Student: The target is a HEAT repeat domain-containing protein from Bacillota, and the binder is a nanobody.

Target sequence: MNRDTQIKSILSFVDEHRESTASRIVAAKILGEKNRRVDDEIIKELHAKLPRATHDVIDECFQIIE

Starting nanobody: EVQLVESGGGVVQPGGSLRLSCAASGFTHRILYMYWYRQAAGIERELIASILGNDYIVYVDSVKGRFTISRDNSENTMYLQMNSLRAEDTGLYYCAAEEDPDSPGPPPYMYWGQGTLVTVSS

The predicted pose of the binder on its target:
């Protein structure tokens, strides 16, 4: 699976399942912050930061949501 | 219906060990994510350990190196091995689970057990 497809899958999962504890853990991992409630601001920050994350971070986040 | 039943709680001295179990039954959809929470008196329930997709495991800092979460999928059972217990670990321990987000119906629900009491006291 290519990097762009993984990124889209992670972003869709977190946005579609904002109330899931898994989504909060993924968001915290990407943003480097404590486990915050997933809201519109978090989603905007994820869209900006995830494409610039390392391959390891992207792969780990993808494993979490599978 | 999904049921989560915790067991293994008890009274132990500081430095002691306990092993908690969480037996899951009655589910009709895959349970993908499982968690341990704890709640001390007067405090909100705290997430302490998680098993996520592909058995990715996360702990809060206060239990790292002392607690080990694991899951036996063939037995539908999750465990929490607690070593080097401290007085501040005293509380009610809950297992929780989230079902597969691709399941038919409304968004994933968190299922909760009733809790098992852990008391760490001299």
């Amino acid at each position: 699976m290519n990097r762009d497809t993984q990124i889209k899958s992670i972003l869709s999962f977190v946005d579609e399942h904002r109330e899931s504890t898994a989504s909060r853990i993924v968001a915290a991992k990407i943003l480097g912050e404590k486990n915050r409630r997933v809201d519109d601001e978090i989603i905007k920050e994820l869209h900006a930061k995830l494409p610039r994350a390392t391959h390891d971070v992207i792969d780990e986040c993808f494993q979490i949501i599978e | 219906e999904v049921q989560l039943v915790e067991s293994g709680g008890g009274v132990v001295q500081p430095g002691g060990s306990l092993r908690l179990s969480c037996a899951a039954s009655g589910f009709t959809h895959r349970i993908l994510y499982m968690y341990w929470y704890r709640q001390a008196a007067g405090i909100e329930r705290e997430l302490i350990a998680s098993i996520l997709g592909n058995d990715y495991i996360v702990y809060v800092d206060s239990v790292k190196g002392r607690f080990t979460i694991s899951r036996d999928n063939s037995e539908n059972t999750m465990y929490l091995q607690m070593n080097s217990l401290r007085a501040e670990d005293t509380g009610l321990y809950y297992c929780a689970a989230e079902e597969d987000p691709d399941s038919p119906g409304p968004p994933p629900y968190m299922y909760w057990g009733q809790g098992t009491l852990v008391t760490v006291s001299s």

How does this design sit on the target?

Tutor: The structures are models, so every effect on binding is a prediction, not a measurement. Numbering is sequential along each chain and follows no antibody scheme.

All three binding loops take part. In CDR1, Tyr33 rests against target Phe13 and Ala22 and hydrogen-bonds to the backbone of Ile64 and Ile65, while binder Tyr35 meets target Thr21 and Ala22. In CDR2, Leu52, Gly53, Asn54 and Tyr56 gather around target Ile64 and its surroundings. In CDR3, Glu98 engages target Ser20 and Thr21, and Pro101 lies on target Phe13 and His17. Each variant is compared with its parent, the best design so far.

Student: Binder Asn54 hydrogen-bonds to target Glu66 and the backbone of Gln63. Does p.Asn54Lys leave binding unchanged?

Tutor: No, predicted binding goes down, and the variant has no reliable pose. Lysine near a glutamate sounds attractive, but its long side chain probably cannot reproduce the short amide's hydrogen bonds.

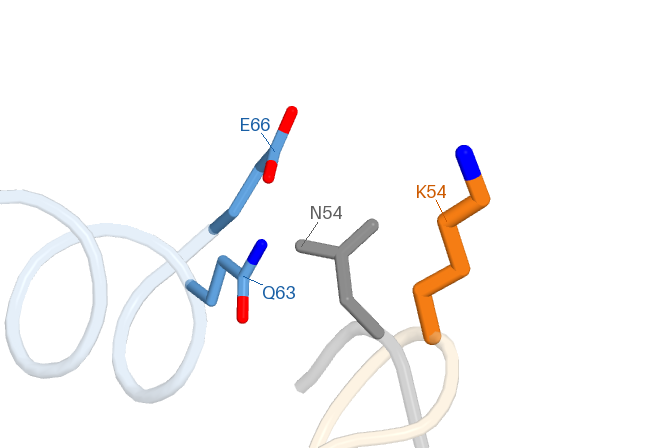
The p.Asn54Lys site, with the old side chain in gray, the new one in orange, and target Gln63 and Glu66 in blue. Dashes in these pictures mark polar contacts in a single prediction; the text counts only contacts that most of the models share.

Student: Binder Tyr56 hydrogen-bonds to target Lys29 and leans on Glu60 and Ile64. True or false: p.Tyr56Ile would cost some binding.

Tutor: True, and the predicted loss is large. The nanobody's placement becomes uncertain. Isoleucine has neither ring nor hydroxyl, and this parent may depend on the bond they deliver to target Lys29.

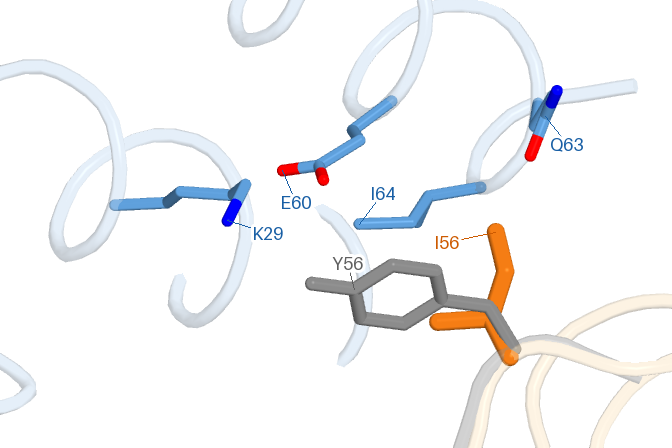
The p.Tyr56Ile site with target Lys29, Glu60, Gln63 and Ile64.

Student: Binder Ser50 only grazes target Ile25. What happens to binding in the p.Ser50Thr variant?

Tutor: It likely drops sharply, and no clear pose emerges. So faint a contact doesn't explain the result, though the extra methyl group might crowd its neighbours.

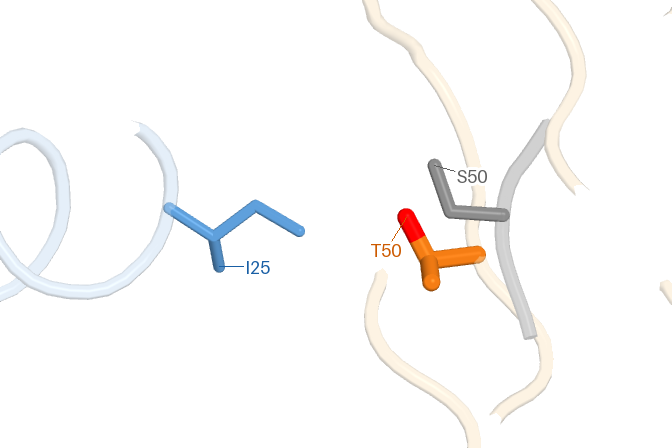
The p.Ser50Thr site with target Ile25.

Student: Binder Glu98 lies against target Ser20, hydrogen-bonding to it and to the Thr21 backbone. Might p.Glu98Asp be expected to bind more poorly?

Tutor: Yes, much poorer binding is expected, with no dependable pose. Aspartate keeps the charge but is a carbon shorter, which suggests that reach matters here.

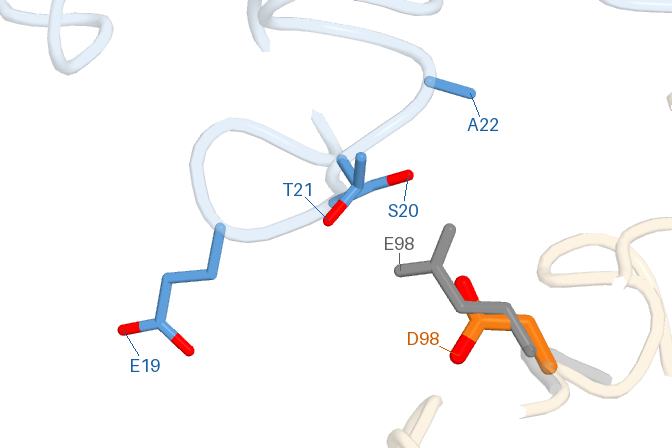
The p.Glu98Asp site with target Glu19, Ser20, Thr21 and Ala22.

Student: Binder Leu52 nestles against target Ala22, Ile25 and Ile64. Does p.Leu52Phe weaken or strengthen the association?

Tutor: It weakens it greatly in the prediction, leaving the new contacts unresolved. Phenylalanine is also hydrophobic, but its broad, rigid ring may be a poor shape for this nonpolar patch.

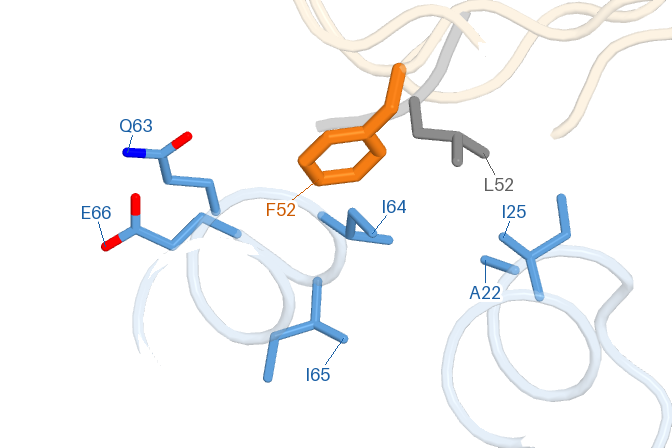
The p.Leu52Phe site with target residues including Ala22, Ile25 and Ile64.

Student: Binder Leu32 brushes target Glu66, while Tyr33 spans target Phe13, Ala22, Ile64 and Ile65. Could p.Leu32Tyr with p.Tyr33Leu cost the binder some grip?

Tutor: Yes, the modelled grip loosens a great deal, and the pose is in doubt. Losing the ring and hydroxyl of Tyr33 is a plausible cause, but the two mutations' effects can't be separated.

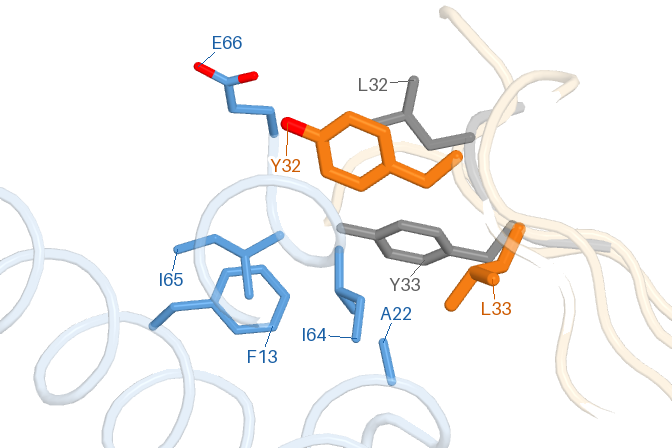
The p.Leu32Tyr and p.Tyr33Leu sites with target Phe13, Ala22, Ile64, Ile65 and Glu66.

Student: Take binder Tyr33 alone, with its packing and its bonds to the target backbone. Does p.Tyr33Val leave binding unchanged?

Tutor: No, computed binding falls steeply, without a trustworthy pose. Valine is probably too short to span the same surface, and its side chain cannot hydrogen-bond.

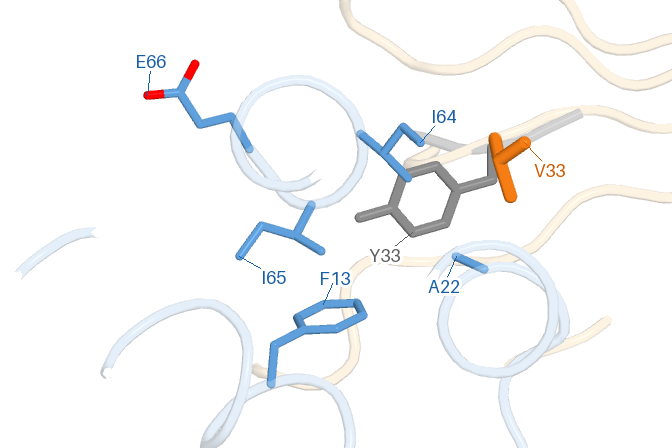
The p.Tyr33Val site with target Phe13, Ala22, Ile64, Ile65 and Glu66.

Student: Back to binder Glu98, the partner of target Ser20 and Thr21. True or false: p.Glu98Thr would cost some binding.

Tutor: True, a loss is predicted, though a smaller one than with aspartate. The new contacts are uncertain. Threonine can hydrogen-bond, but it too presumably lacks glutamate's reach.

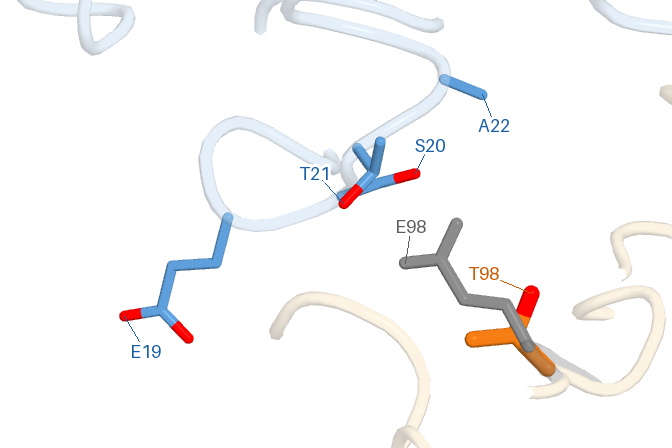
The p.Glu98Thr site with target Glu19, Ser20, Thr21 and Ala22.

Student: Binder Tyr33 makes polar contacts with the backbone of target Ile64 and Ile65. What happens with another polar residue, in p.Tyr33Gln?

Tutor: Binding likely goes down, though less than with valine. No pose is convincing, but the amide might recover some hydrogen bonding while failing to replace the aromatic packing.

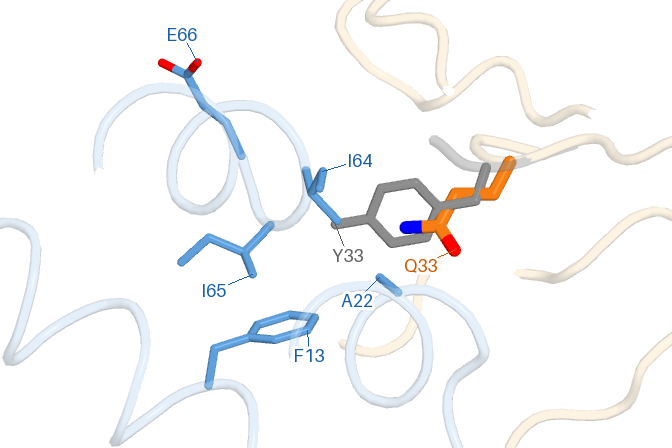
The p.Tyr33Gln site with target Phe13, Ala22, Ile64, Ile65 and Glu66.

Student: Binder Tyr56 offers its ring to target Glu60 and Ile64 and its hydroxyl to Lys29. Might p.Tyr56Phe bind more poorly?

Tutor: Yes, far poorer binding is expected, and the placement is unclear. Only the hydroxyl is removed, which suggests that its hydrogen bond matters in this parent.

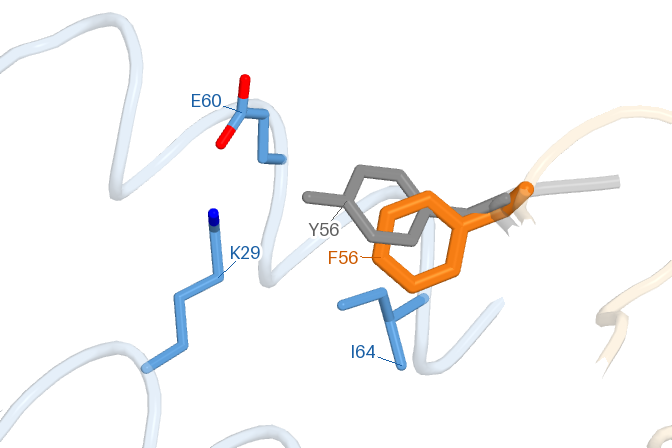
The p.Tyr56Phe site with target Lys29, Glu60 and Ile64.

Student: Binder Tyr35 presses on target Thr21 and hydrogen-bonds to the Ala22 backbone. Does p.Tyr35Trp weaken or strengthen the association?

Tutor: It is predicted to weaken it severely, with no settled pose. Tryptophan is bulkier and carries its hydrogen-bond donor elsewhere, so it probably cannot copy tyrosine's fit.

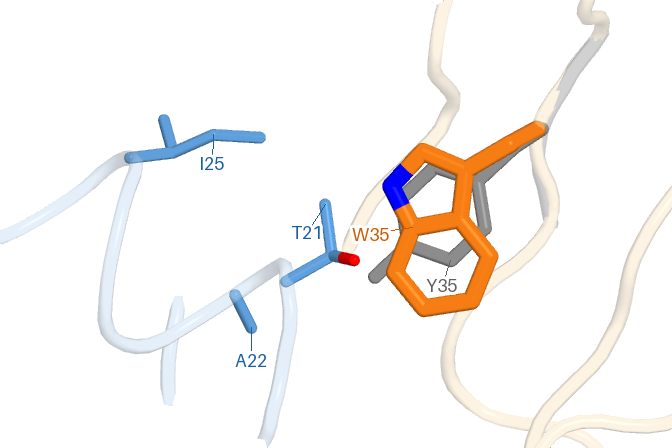
The p.Tyr35Trp site with target Thr21, Ala22 and Ile25.

Student: Binder Leu52 touches target Ala22, Ile25 and Ile64. Could swapping in its isomer, p.Leu52Ile, cost some grip?

Tutor: Yes, the predicted grip is much looser, and the contacts can't be assigned. Isoleucine has the same size but branches nearer the backbone, so shape appears to count.

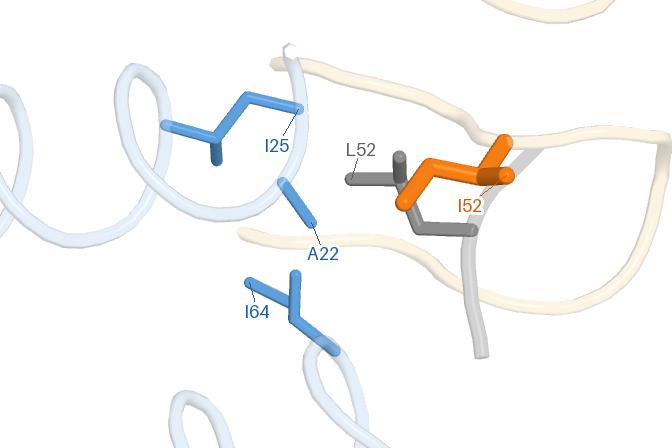
The p.Leu52Ile site with target Ala22, Ile25 and Ile64.

Student: Against that same nonpolar patch, does p.Leu52Val leave binding unchanged?

Tutor: No, modelled binding drops heavily, again without a firm pose. Valine branches early like isoleucine and is shorter, so it may leave a gap.

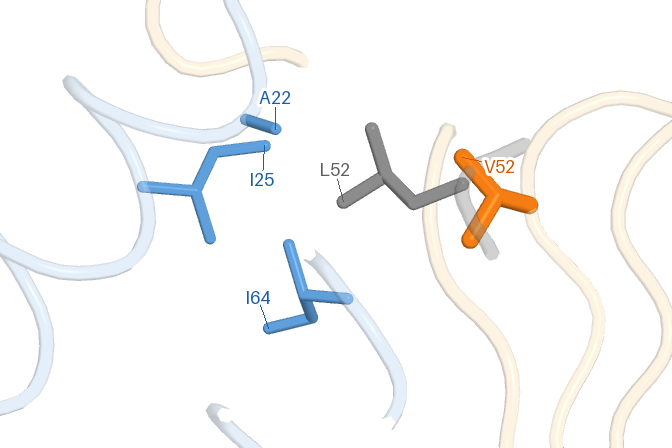
The p.Leu52Val site with target Ala22, Ile25 and Ile64.

Student: Binder Met110 skims target Thr21, and binder Glu98 bonds to target Ser20 and Thr21. True or false: p.Glu98Thr with p.Met110Asn would cost some binding.

Tutor: True, a large loss is predicted, and the pose is unreliable. The pair fares worse than p.Glu98Thr alone, so methionine may help support CDR3, at least with threonine present. The starting design remains the parent.

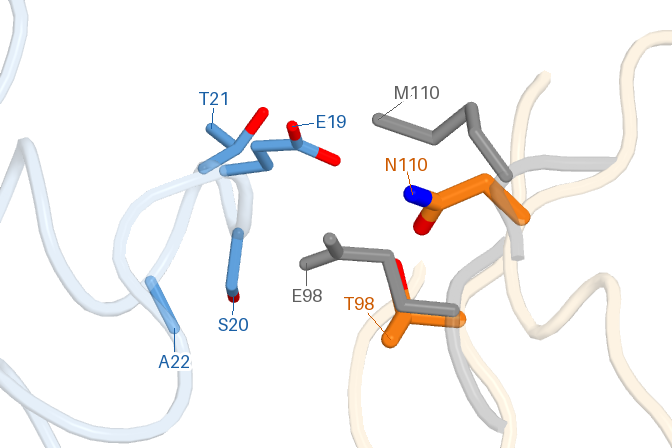
The p.Glu98Thr and p.Met110Asn sites with target Glu19, Ser20, Thr21 and Ala22.

Student: Binder Leu32 has only a glancing contact with target Glu66. What happens to binding in the p.Leu32Lys variant?

Tutor: It likely goes up. Lys32 hydrogen-bonds to the backbone of target Ile65, and its positive charge probably suits the acidic end of the target chain. This variant becomes the parent.

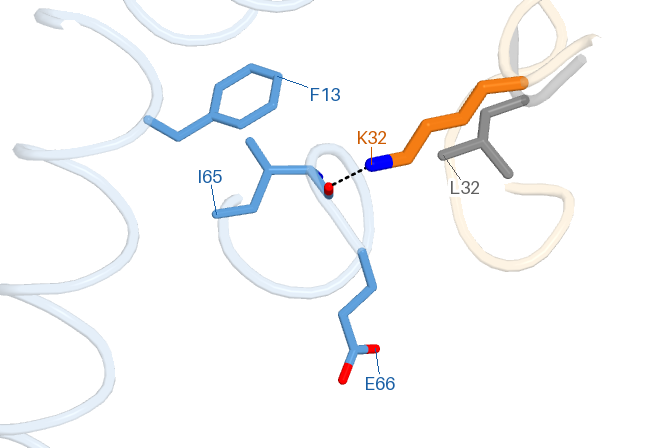
The p.Leu32Lys site with target Phe13, Ile65 and Glu66.

Student: In this parent, binder Tyr56 still bonds to target Lys29 and rests on Glu60 and Ile64. Might p.Tyr56Ile be expected to bind more poorly here?

Tutor: No, it is predicted to bind far better. Ile56 gives up the Lys29 bond and sits against target Glu60, Gln63 and Ile64. Binder Tyr33 gains packing with target Ile64, as does binder Asn54 with target Gln63, and binder Glu98 bonds to the target's Ala22 backbone. Hydrogen bonds from binder Tyr33 to target Ile65 and from binder Gly53 to target Ile64 disappear.

Only Lys32 distinguishes this from the earlier p.Tyr56Ile variant. Perhaps its extra anchor makes the Lys29 bond dispensable, letting the interface settle around a smaller side chain. Both mutations carry forward.

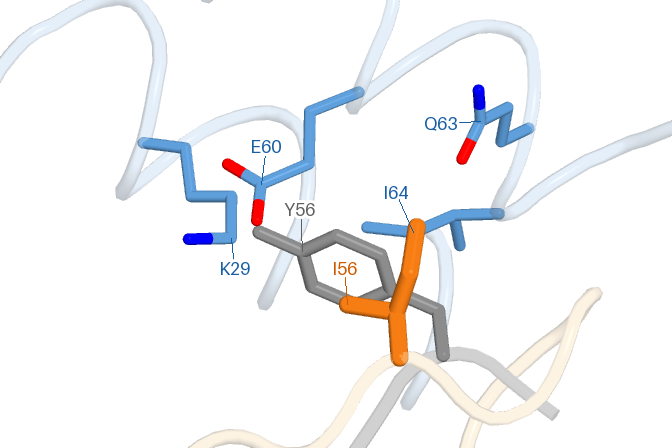
The p.Tyr56Ile site with target Lys29, Glu60, Gln63 and Ile64.

Student: Binder Leu52 now contacts target Ile25 and Ile64. Does p.Leu52Val weaken or strengthen the association in this setting?

Tutor: It again weakens the predicted association greatly, leaving no credible pose. Leucine's length and shape seem to matter in both parents, so it stays.

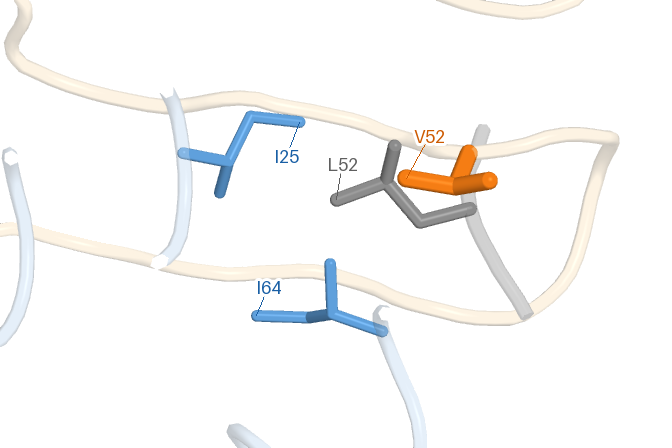
The p.Leu52Val site with target Ile25 and Ile64.

Student: Binder Ile56 touches target Glu60, Gln63 and Ile64, while binder Asp100 has no consistent contact with the target. Could p.Ile56Val with p.Asp100Leu cost some grip?

Tutor: No, the computed grip tightens. Val56 keeps target Glu60 and Ile64, and Leu100 covers target Phe13 and His17. Binder Gly53 regains its backbone bond to target Ile64, and binder Val58 and Glu98 add packing against target Ile25 and Thr21, respectively. In exchange, binder Lys32 loses its bond to target Ile65, Glu98 its bond to target Ser20, and Pro101 its contact with target Phe13.

Leucine plausibly suits those two rings better than aspartate does, but neither mutation is tested alone, so neither gets the credit. Both enter the parent.

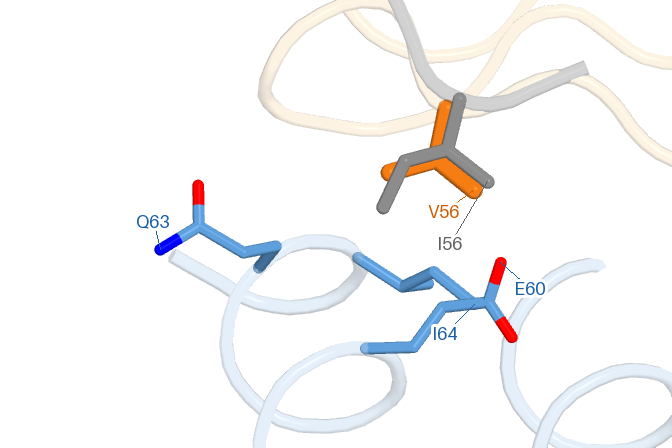
The p.Ile56Val site with target Glu60, Gln63 and Ile64.

Student: Binder Tyr35 still lies on target Thr21 and bonds to the Ala22 backbone. Does p.Tyr35Asn leave binding unchanged?

Tutor: No, predicted binding goes far down. The asparagine touches and hydrogen-bonds to target Thr21 but misses Ala22. Binder Tyr33 shifts from target Ile64 to Phe13 and Ile65, and binder Lys32 loses a bond to the target's Glu66 backbone. As with tryptophan, the likely trouble is losing tyrosine's particular fit to Ala22. The parent is kept.

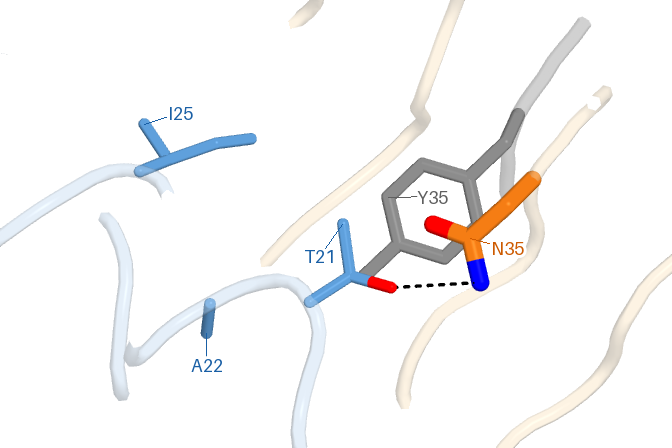
The p.Tyr35Asn site with target Thr21, Ala22 and Ile25.

Student: Which design is best overall?

Tutor: The one carrying p.Leu32Lys, p.Tyr56Val and p.Asp100Leu, which is predicted to bind far better than the start.

Its sequence is: EVQLVESGGGVVQPGGSLRLSCAASGFTHRIKYMYWYRQAAGIERELIASILGNDVIVYVDSVKGRFTISRDNSENTMYLQMNSLRAEDTGLYYCAAEELPDSPGPPPYMYWGQGTLVTVSS

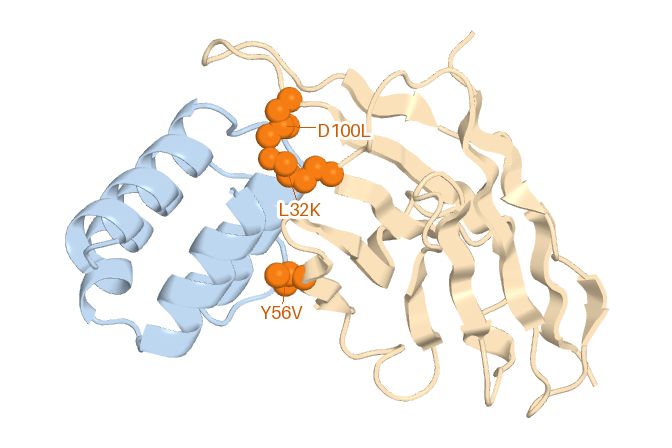
The whole final complex, with the target in pale blue, the binder in pale orange, and side chains that differ from the start as orange spheres.

Student: So what does this target want from a binder?

Tutor: The predictions favor a closely fitted core. Binder Tyr33 and Tyr35 each combine ring packing with a hydrogen bond to the target backbone, at Ile64 and Ala22 respectively. Binder Leu52 fits target Ile25 and Ile64, Asn54 offers a short amide to target Gln63 and Glu66, and Glu98 reaches the target backbone at Thr21 and Ala22.

Around that core, they favor lysine at binder position 32, near the target's acidic end. With that lysine present, a compact branched hydrophobic residue suits position 56, and the best design pairs valine there with Leu100 over target Phe13 and His17.

They argue against replacing either core tyrosine, shortening Glu98, reshaping Leu52, putting lysine at 54 or threonine at 50, and removing Tyr56 without Lys32. Even conservative mutations can be costly in these models, and one that fails in one parent can help in another.